Mutating a minibinder against a Virgibacillus hydrolase

The target was a HAD-superfamily hydrolase, subfamily IIB, from Virgibacillus.

Target sequence: MSKKIVFIDIDGTLTTPDGRVPSSAKQAIRTARQNGHLMYLCTGRSKPEIIFSILEIGFDGEAFTMYRTTVAQFGPESGEIAVKGVDKYKAVKYVLNVLQIPREQSMAYGDGNNDIKMFEAVHYGVAMENATDDLKKVAREITTKAEDDGIMHSFKRHHLL

Starting binder sequence: SRQYTVIFLRPDTALAFEDLDPESPDQASLVLYRIDIDLEDPTIVTWERISHEEAERILRENA

Structure prediction before any mutation:
């Protein structure tokens, strides 16, 4: 079976509007990983408060967790992690280049305009139903909302489960 | 507000990407960090700046 590499946005894609990760999405990601697929969560609008909120919501640890980091404790001489974010395109492309994974094996899930660049980096972009119109225009597939099990439905369609 | 692209490779390990030159397509301007998460106490998180060589090693070992 052909191994896929899947990049999944967190806010509004993995999480419901109230910030929860549906059990269907957690189980789908776990099962796809057990089947040999690479499953990476990719977030590009992180603030300390956003990271903290995701930790509080996803702490049960069934798939992936994102944990709080203290960016305010960095001075000029420390590891400067707080200066600015990076375009998801460069980060995703970096991973694909290092692993030498054919672009044709790459997929991404997203909901916002900040995911357009991630979709440009992969072969197969899947927009959530609640995605922006701009993202839907560049997606190859539209799946249902997170609260309607959209991750699981799309994973089934692609035989990742 | 400060932003990073964070890619979680597995529950205890992520890479953070800081882009010092967002207008350049060159990946050499990226600063990479390894994020380690304690699975028994996930509030314990460490960030360490790493070289591109170390980031490549981590990615290949996790693939």
């Amino acid at each position: 079976m052909s191994k896929k590499i899947v990049f999944i946005d967190i806010d509004g894609t993995l999480t419901t509007p109230d910030g929860r990760v549906p059990s269907s999405a957690k189980q789908a990601i776990r099962t796809a990983r057990q089947n040999g697929h690479l499953m990476y969560l990719c977030t590009g609008r992180s603030k300390p408060e956003i990271i903290f909120s995701i930790l509080e919501i996803g702490f049960d640890g069934e798939a992936f967790t994102m944990y709080r980091t203290t960016v305010a404790q960095f001075g000029p001489e420390s590891g400067e992690i707080a200066v600015k974010g990076v375009d998801k395109y460069k980060a995703v492309k970096y991973v694909l280049n290092v692993l030498q994974i054919p672009r044709e094996q790459s997929m991404a899930y997203g909901d916002g305009n900040n995911d357009i660049k991630m979709f440009e980096a992969v072969h197969y972009g899947v927009a959530m139903e609640n995605a922006t119109d701009d993202l839907k225009k560049v997606a190859r597939e539209i799946t249902t909302k997170a609260e309607d099990d959209g991750i699981m439905h799309s994973f089934k369609r692609h035989h990742l489960l | 507000s400060r932003q990073y692209t964070v890619i979680f490779l597995r529950p205890d390990t992520a890479l953070a990407f800081e882009d010092l030159d967002p207008e350049s397509p060159d990946q050499a301007s990226l600063v990479l960090y390894r994020i380690d998460i304690d699975l028994e106490d996930p509030t314990i998180v460490t960030w360490e700046r790493i070289s591109h060589e170390e980031a490549e090693r981590i990615l290949r070992e996790n693939a």

All structures and binding outcomes described here were computed, and none was measured in an experiment.

The first mutant, Tyr33Leu with Trp47Ile, was predicted to bind more weakly than its parent, the starting binder. Neither strand position made a steady target contact before or after, so the contacts did not explain the loss.

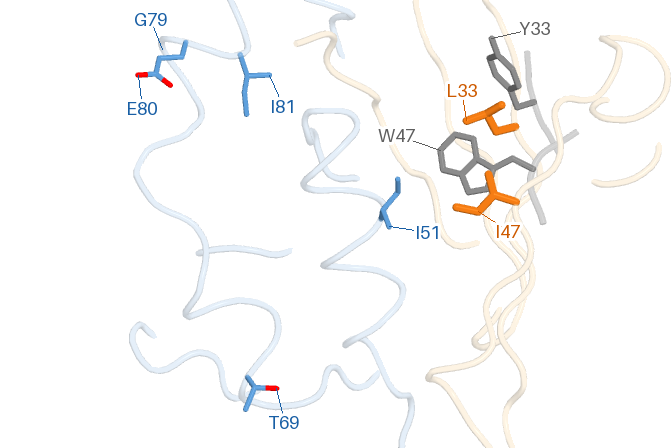
Trp47Ile and Tyr33Leu are shown with target Ile51, Thr69 and Ile81, with old side chains gray, new ones orange and target residues blue. Dashes in these pictures mark polar contacts in a single prediction; only those that persist from model to model count as bonds in the text.

Ile37Val with Ala55Phe was strongly disfavored by the calculation. Binder Ile37 had no steady contact, Ala55 in the helix only grazed target Tyr94, and the mutant could not be placed reliably. A bulky ring may have crowded the helix, or the shorter valine may have loosened the fold.

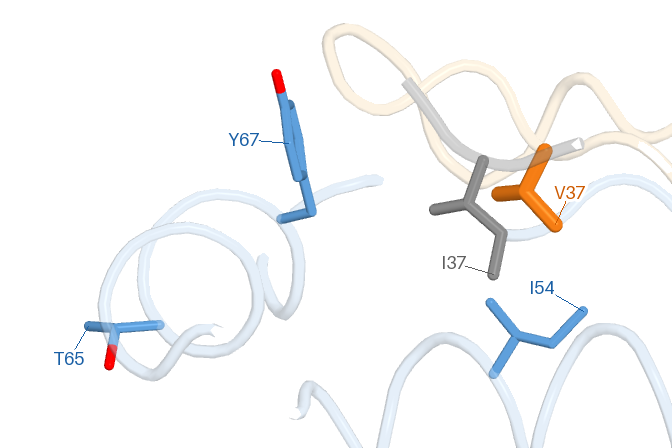
Ile37Val is shown with target Ile54, Thr65 and Tyr67.

The predicted effect of Arg2Ile, Ile7Asn and His52Ala was strongly negative, and no dependable complex emerged. Binder Arg2 and His52 had been marginal to the interface, whereas Ile7, in the first strand, lay against target Tyr40, Cys42 and Ala91. Burying a polar amide in this largely nonpolar patch was a plausible cause.

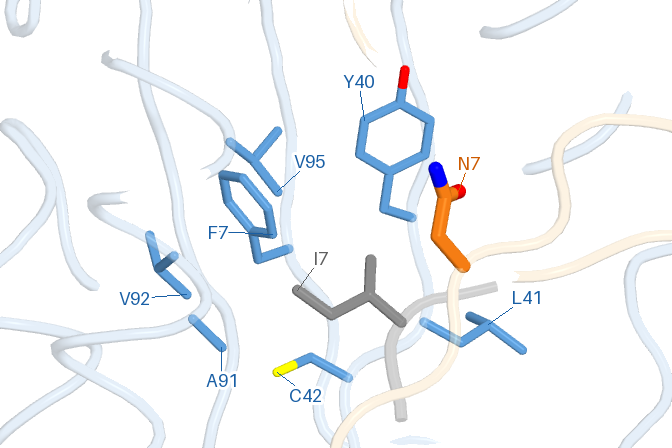
Ile7Asn is overlaid on the parent's pose beside target Tyr40, Cys42 and Ala91.

Asp26Leu with Arg60Gln left predicted binding about the same and was not kept. Binder position 26 still skimmed target Lys90, and Gln60 rested on target Val98 as arginine had, suggesting that this contact needed no charge. Elsewhere, binder Pro11 lost touch with target Phe64.

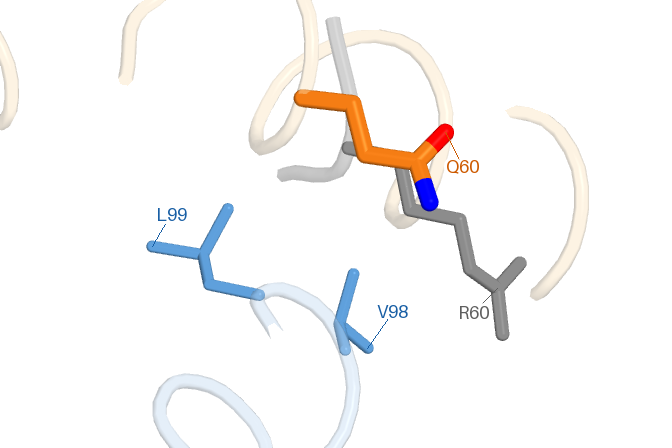
Arg60Gln is shown with target Val98 and Leu99.

Pro11Leu with Trp47Tyr was expected to hurt. The binder's loop residue 11 exchanged target Phe64 for Ile54, while Tyr47 gained a contact with target Lys47. Proline restricts the backbone, and losing that restraint may have outweighed the new packing.

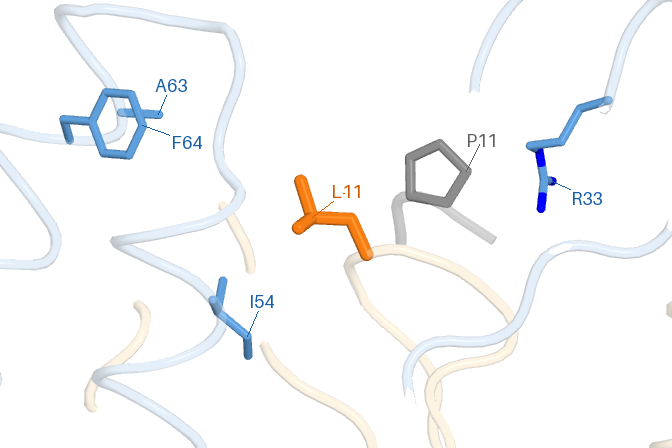
Pro11Leu is shown with target Ile54 and Phe64.

The mutant carrying Asp19Phe and Arg49Glu was predicted to bind far more tightly and became the parent. In the binder's second strand, Asp19 had touched target Val86 and formed a salt bridge with Lys90; Phe19 instead lay against target Asp87, Lys90 and Ala91. A backbone hydrogen bond to that lysine passed from binder Asp21 to Pro22, while binder Leu30 left the lysine and Pro11 left target Phe64. An aromatic ring can cover both an alanine and the hydrocarbon stem of a lysine, which may be worth more than an exposed salt bridge. Binder position 49 had no steady contact in either form, although its contribution was not isolated.

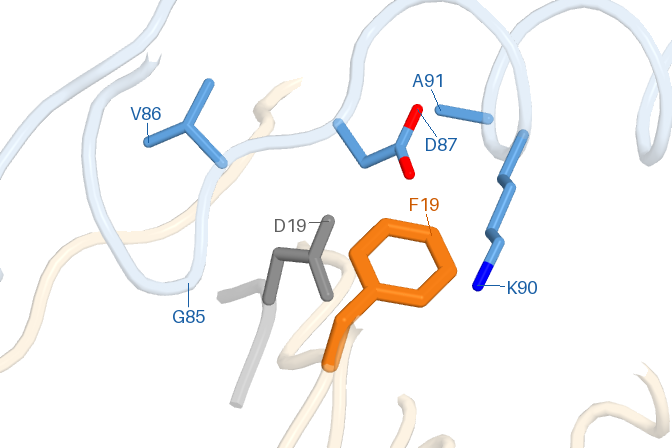
Asp19Phe is shown with target Val86, Asp87, Lys90 and Ala91.

Gln3Tyr with the reversion Phe19Asp was inferior to the new parent by the score. Binder Tyr3 kept the contact with target Ser46 but lost Val83. The restored aspartate regained its salt bridge to target Lys90 but sat near the like charge of Asp87, whose backbone lost a hydrogen bond from binder Thr5. Repulsion may therefore have offset the salt bridge.

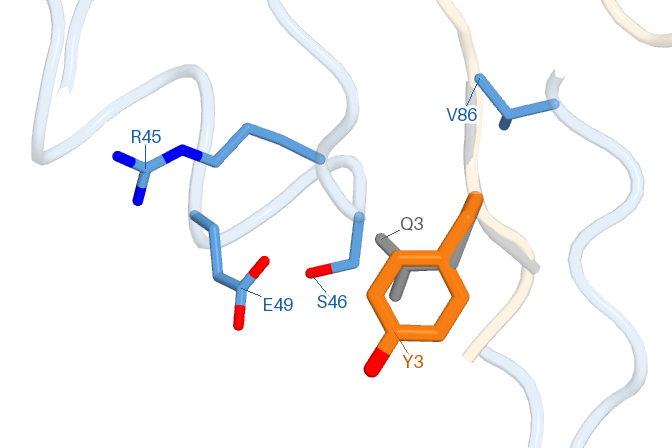
Gln3Tyr is shown with target Ser46 and Val86, with the parent overlaid on the mutant's pose.

Together, Gln3Glu, Val6Gln and Phe19Ser were expected to hurt greatly. Binder Glu3 withdrew from target Ser46 and Val83. Binder Gln6 kept its backbone pairing with target Thr43 but traded packing against Ile50 for a hydrogen bond to the Arg45 backbone. Binder Ser19 offered a hydrogen bond to target Lys90 in place of the ring's packing, and the whole binder shifted. The new polar contacts apparently could not replace the lost nonpolar ones.

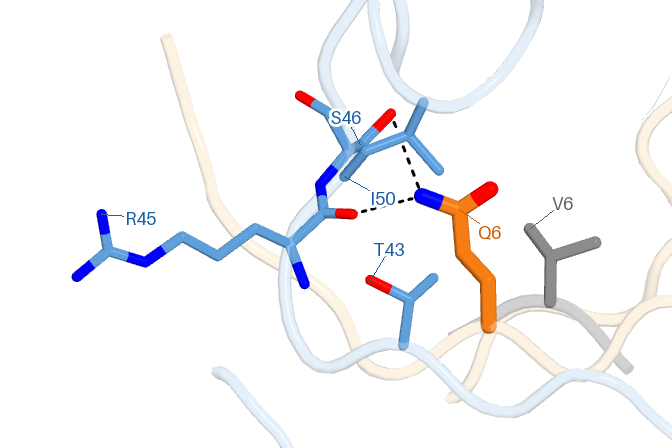
Val6Gln is shown with target Thr43, Arg45 and Ile50.

The calculation strongly disfavored Val6Ala, Gln27Glu and Leu59Arg, leaving the binding mode uncertain. Binder Gln27 had no steady contact, but Val6 had met target Ile50, and Leu59 in the binder helix had nestled among target Tyr94, Val95 and Val98. Shrinking one hydrophobic side chain and putting a charge in place of the other could each have been costly.

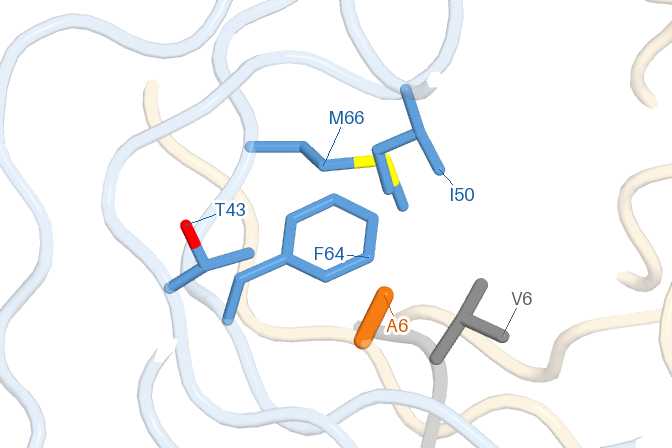
Val6Ala is shown with target Thr43 and Ile50.

A mutant with Arg2Lys, Thr5Trp and Trp47Ile was predicted to bind far more weakly, with no reliable placement. Binder Thr5 had hydrogen-bonded to the backbone of target Asp87 while fitting against Lys88 and Ala91, a space probably too small for tryptophan. Binder Trp47 touched target Lys47 in this parent, so its replacement may also have mattered.

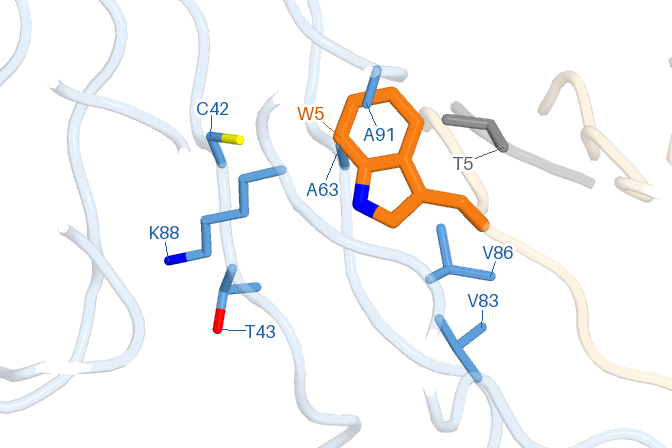
Thr5Trp is shown with target Val86, Lys88 and Ala91.

For Ile7Glu, Leu32Tyr and Asn62Gln, the predicted effect was strongly negative, and the complex was poorly defined. Binder Leu32 had leaned on target Tyr94, while Asn62 made only glancing contacts. As with asparagine earlier, a polar replacement for binder Ile7 probably suited target Tyr40, Cys42 and Ala91 badly, although neither was tested alone.

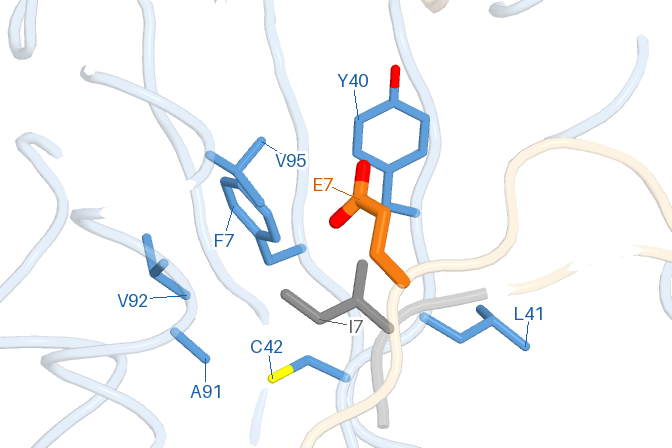
Ile7Glu is overlaid on the parent's pose beside target Tyr40, Cys42 and Ala91.

The combination of Thr13Ile, Gln27Thr and Ile58Val was favored by the calculation and was carried forward as the parent. Binder Thr27, in a loop, settled against target Tyr94, where glutamine had made no steady contact. Binder positions 13 and 58 remained without steady partners, but Gln3 gained target Val86 and binder Ala63 gained target Leu38. The benefit could have come from the threonine directly or from small adjustments of the fold.

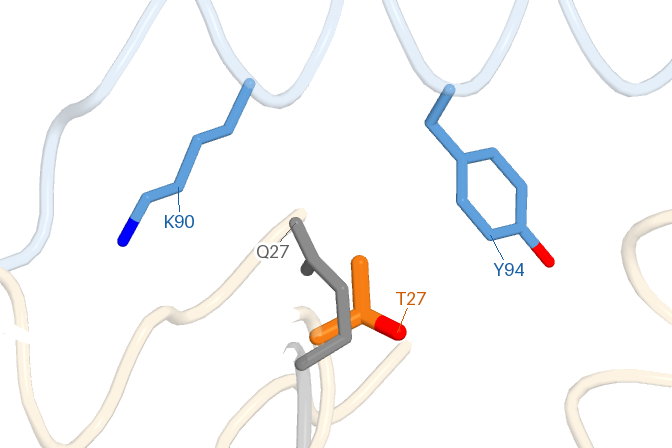
Gln27Thr is shown with target Lys90 and Tyr94.

Against this parent, the mutant with Phe8Leu, Glu56Ala and Asn62Glu was far inferior by the score and had no trustworthy orientation. Binder Phe8 had covered target Ile10 and Leu41 while pairing with the latter's backbone. In the binder helix, Glu56 had touched target Val98, and the Asn62 backbone had hydrogen-bonded to target Tyr40. The smaller side chains at 8 and 56 may have weakened strand and helix packing at once.

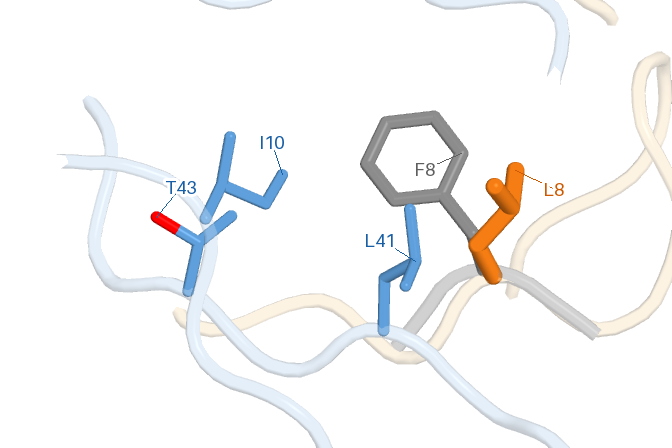
Phe8Leu is overlaid on the parent's pose beside target Ile10, Leu41 and Thr43.

Gln3His, Tyr4Asp and Glu56Phe were expected to hurt severely, and no convincing complex was found. Binder Gln3 had hydrogen-bonded to the backbone of target Ser46, and binder Tyr4 had paired with the backbone of target Arg45. Aspartate is a poor strand former and may have frayed this pairing, though the ring introduced near target Val98 could also have contributed.

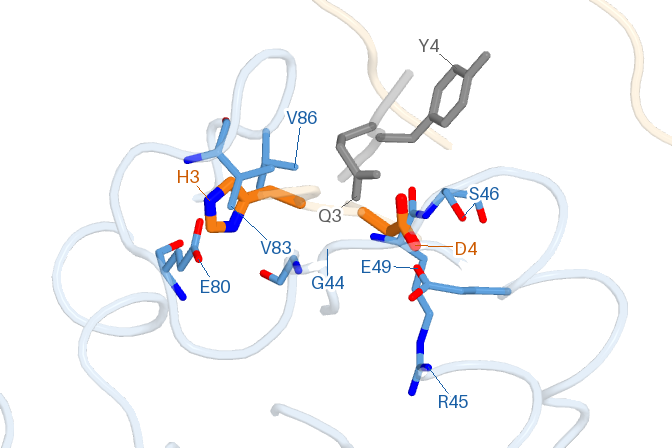
Gln3His and Tyr4Asp are overlaid on the parent's pose beside target Arg45, Ser46 and Val86.

With Pro11Tyr and Phe17Val, the binder was predicted to bind much more weakly. Its Tyr11 only brushed target Phe59, against which proline had packed. Binder Val17 still reached target Ala91 but lost Tyr94, while binder Ile7 and Phe19 lost target Cys42 and Ala91, respectively. The pattern suggested that packing had loosened beyond the mutated sites.

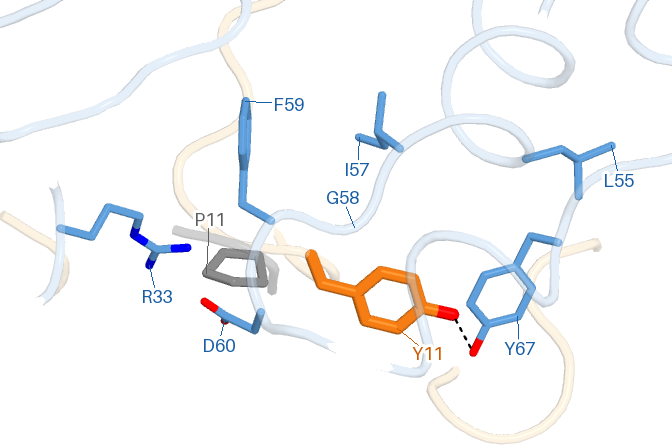
Pro11Tyr is shown with target Ile57, Gly58 and Phe59.

Ser1Asp with Phe17Ala was heavily disfavored by the calculation and could not be positioned with confidence. Binder Ser1 had scarcely met target Ser46, whereas binder Phe17 had spanned target Ala91 and Tyr94. Removal of the ring was the likelier cause, in keeping with the valine mutant.

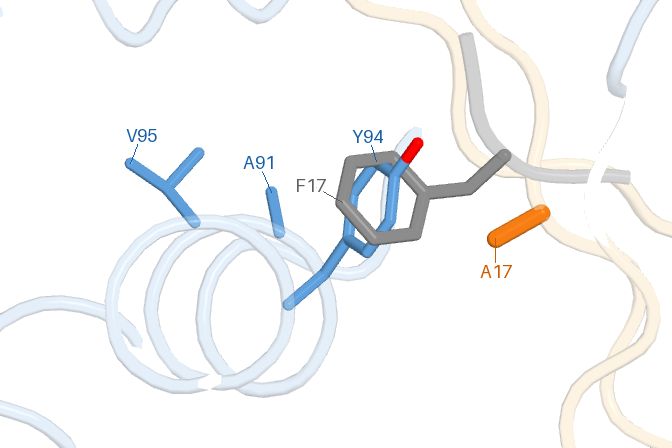
Phe17Ala is shown with target Ala91, Tyr94 and Val95.

Tyr4Gln with Pro11Leu had a large negative predicted effect. Binder Gln4 lost the backbone pairing with target Arg45, and its neighbor Gln3 lost its hold on target Ser46. Binder residue 11 moved from target Phe59 to Ile57 and Gly58. Tyrosine may have helped by keeping the strand extended, an example of how a side chain can matter even when the contact uses only the backbone.

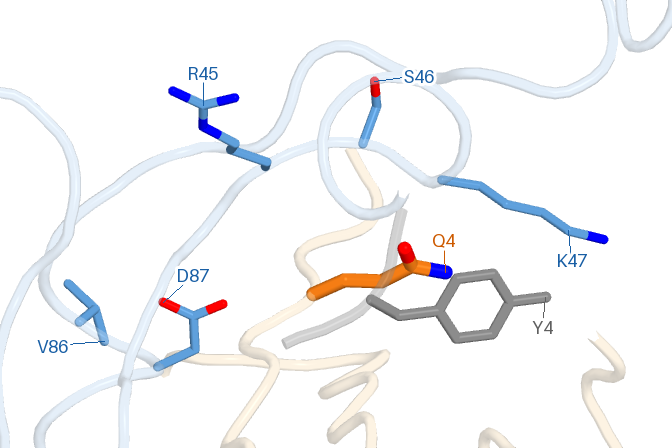
Tyr4Gln is shown with target Arg45, Ser46 and Lys47.

The best design carried Thr13Ile, Asp19Phe, Gln27Thr, Arg49Glu and Ile58Val. It was predicted to bind far more tightly than the starting binder, through a confidently modelled interface.

Final binder sequence: SRQYTVIFLRPDIALAFEFLDPESPDTASLVLYRIDIDLEDPTIVTWEEISHEEAERVLRENA

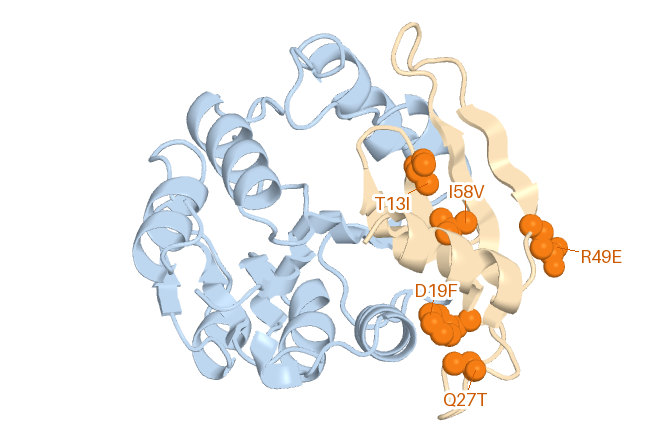
The final complex is shown with the target pale blue, the binder pale orange and the side chains that differ from the start as orange spheres.

For this target, the predictions favored a binder strand whose residues 4, 6 and 8 paired with the backbones of target Arg45, Thr43 and Leu41. Along it, the preferred side chains were a strand-forming Tyr4, a small hydrogen-bonding Thr5, and hydrophobic Val6, Ile7 and Phe8, flanked by Gln3 and Pro11. The target helix from Lys90 to Val98 was best covered by the binder's aromatic Phe17 and Phe19, compact Thr27 and aliphatic Leu59, while binder position 60 tolerated glutamine. Because every mutant combined changes, these individual preferences remain inferences. The predictions argued against polar or charged residues at binder positions 6, 7, 19 and 59, bulk at 5, smaller side chains at 6, 8 and 17, and replacement of Tyr4 or Pro11.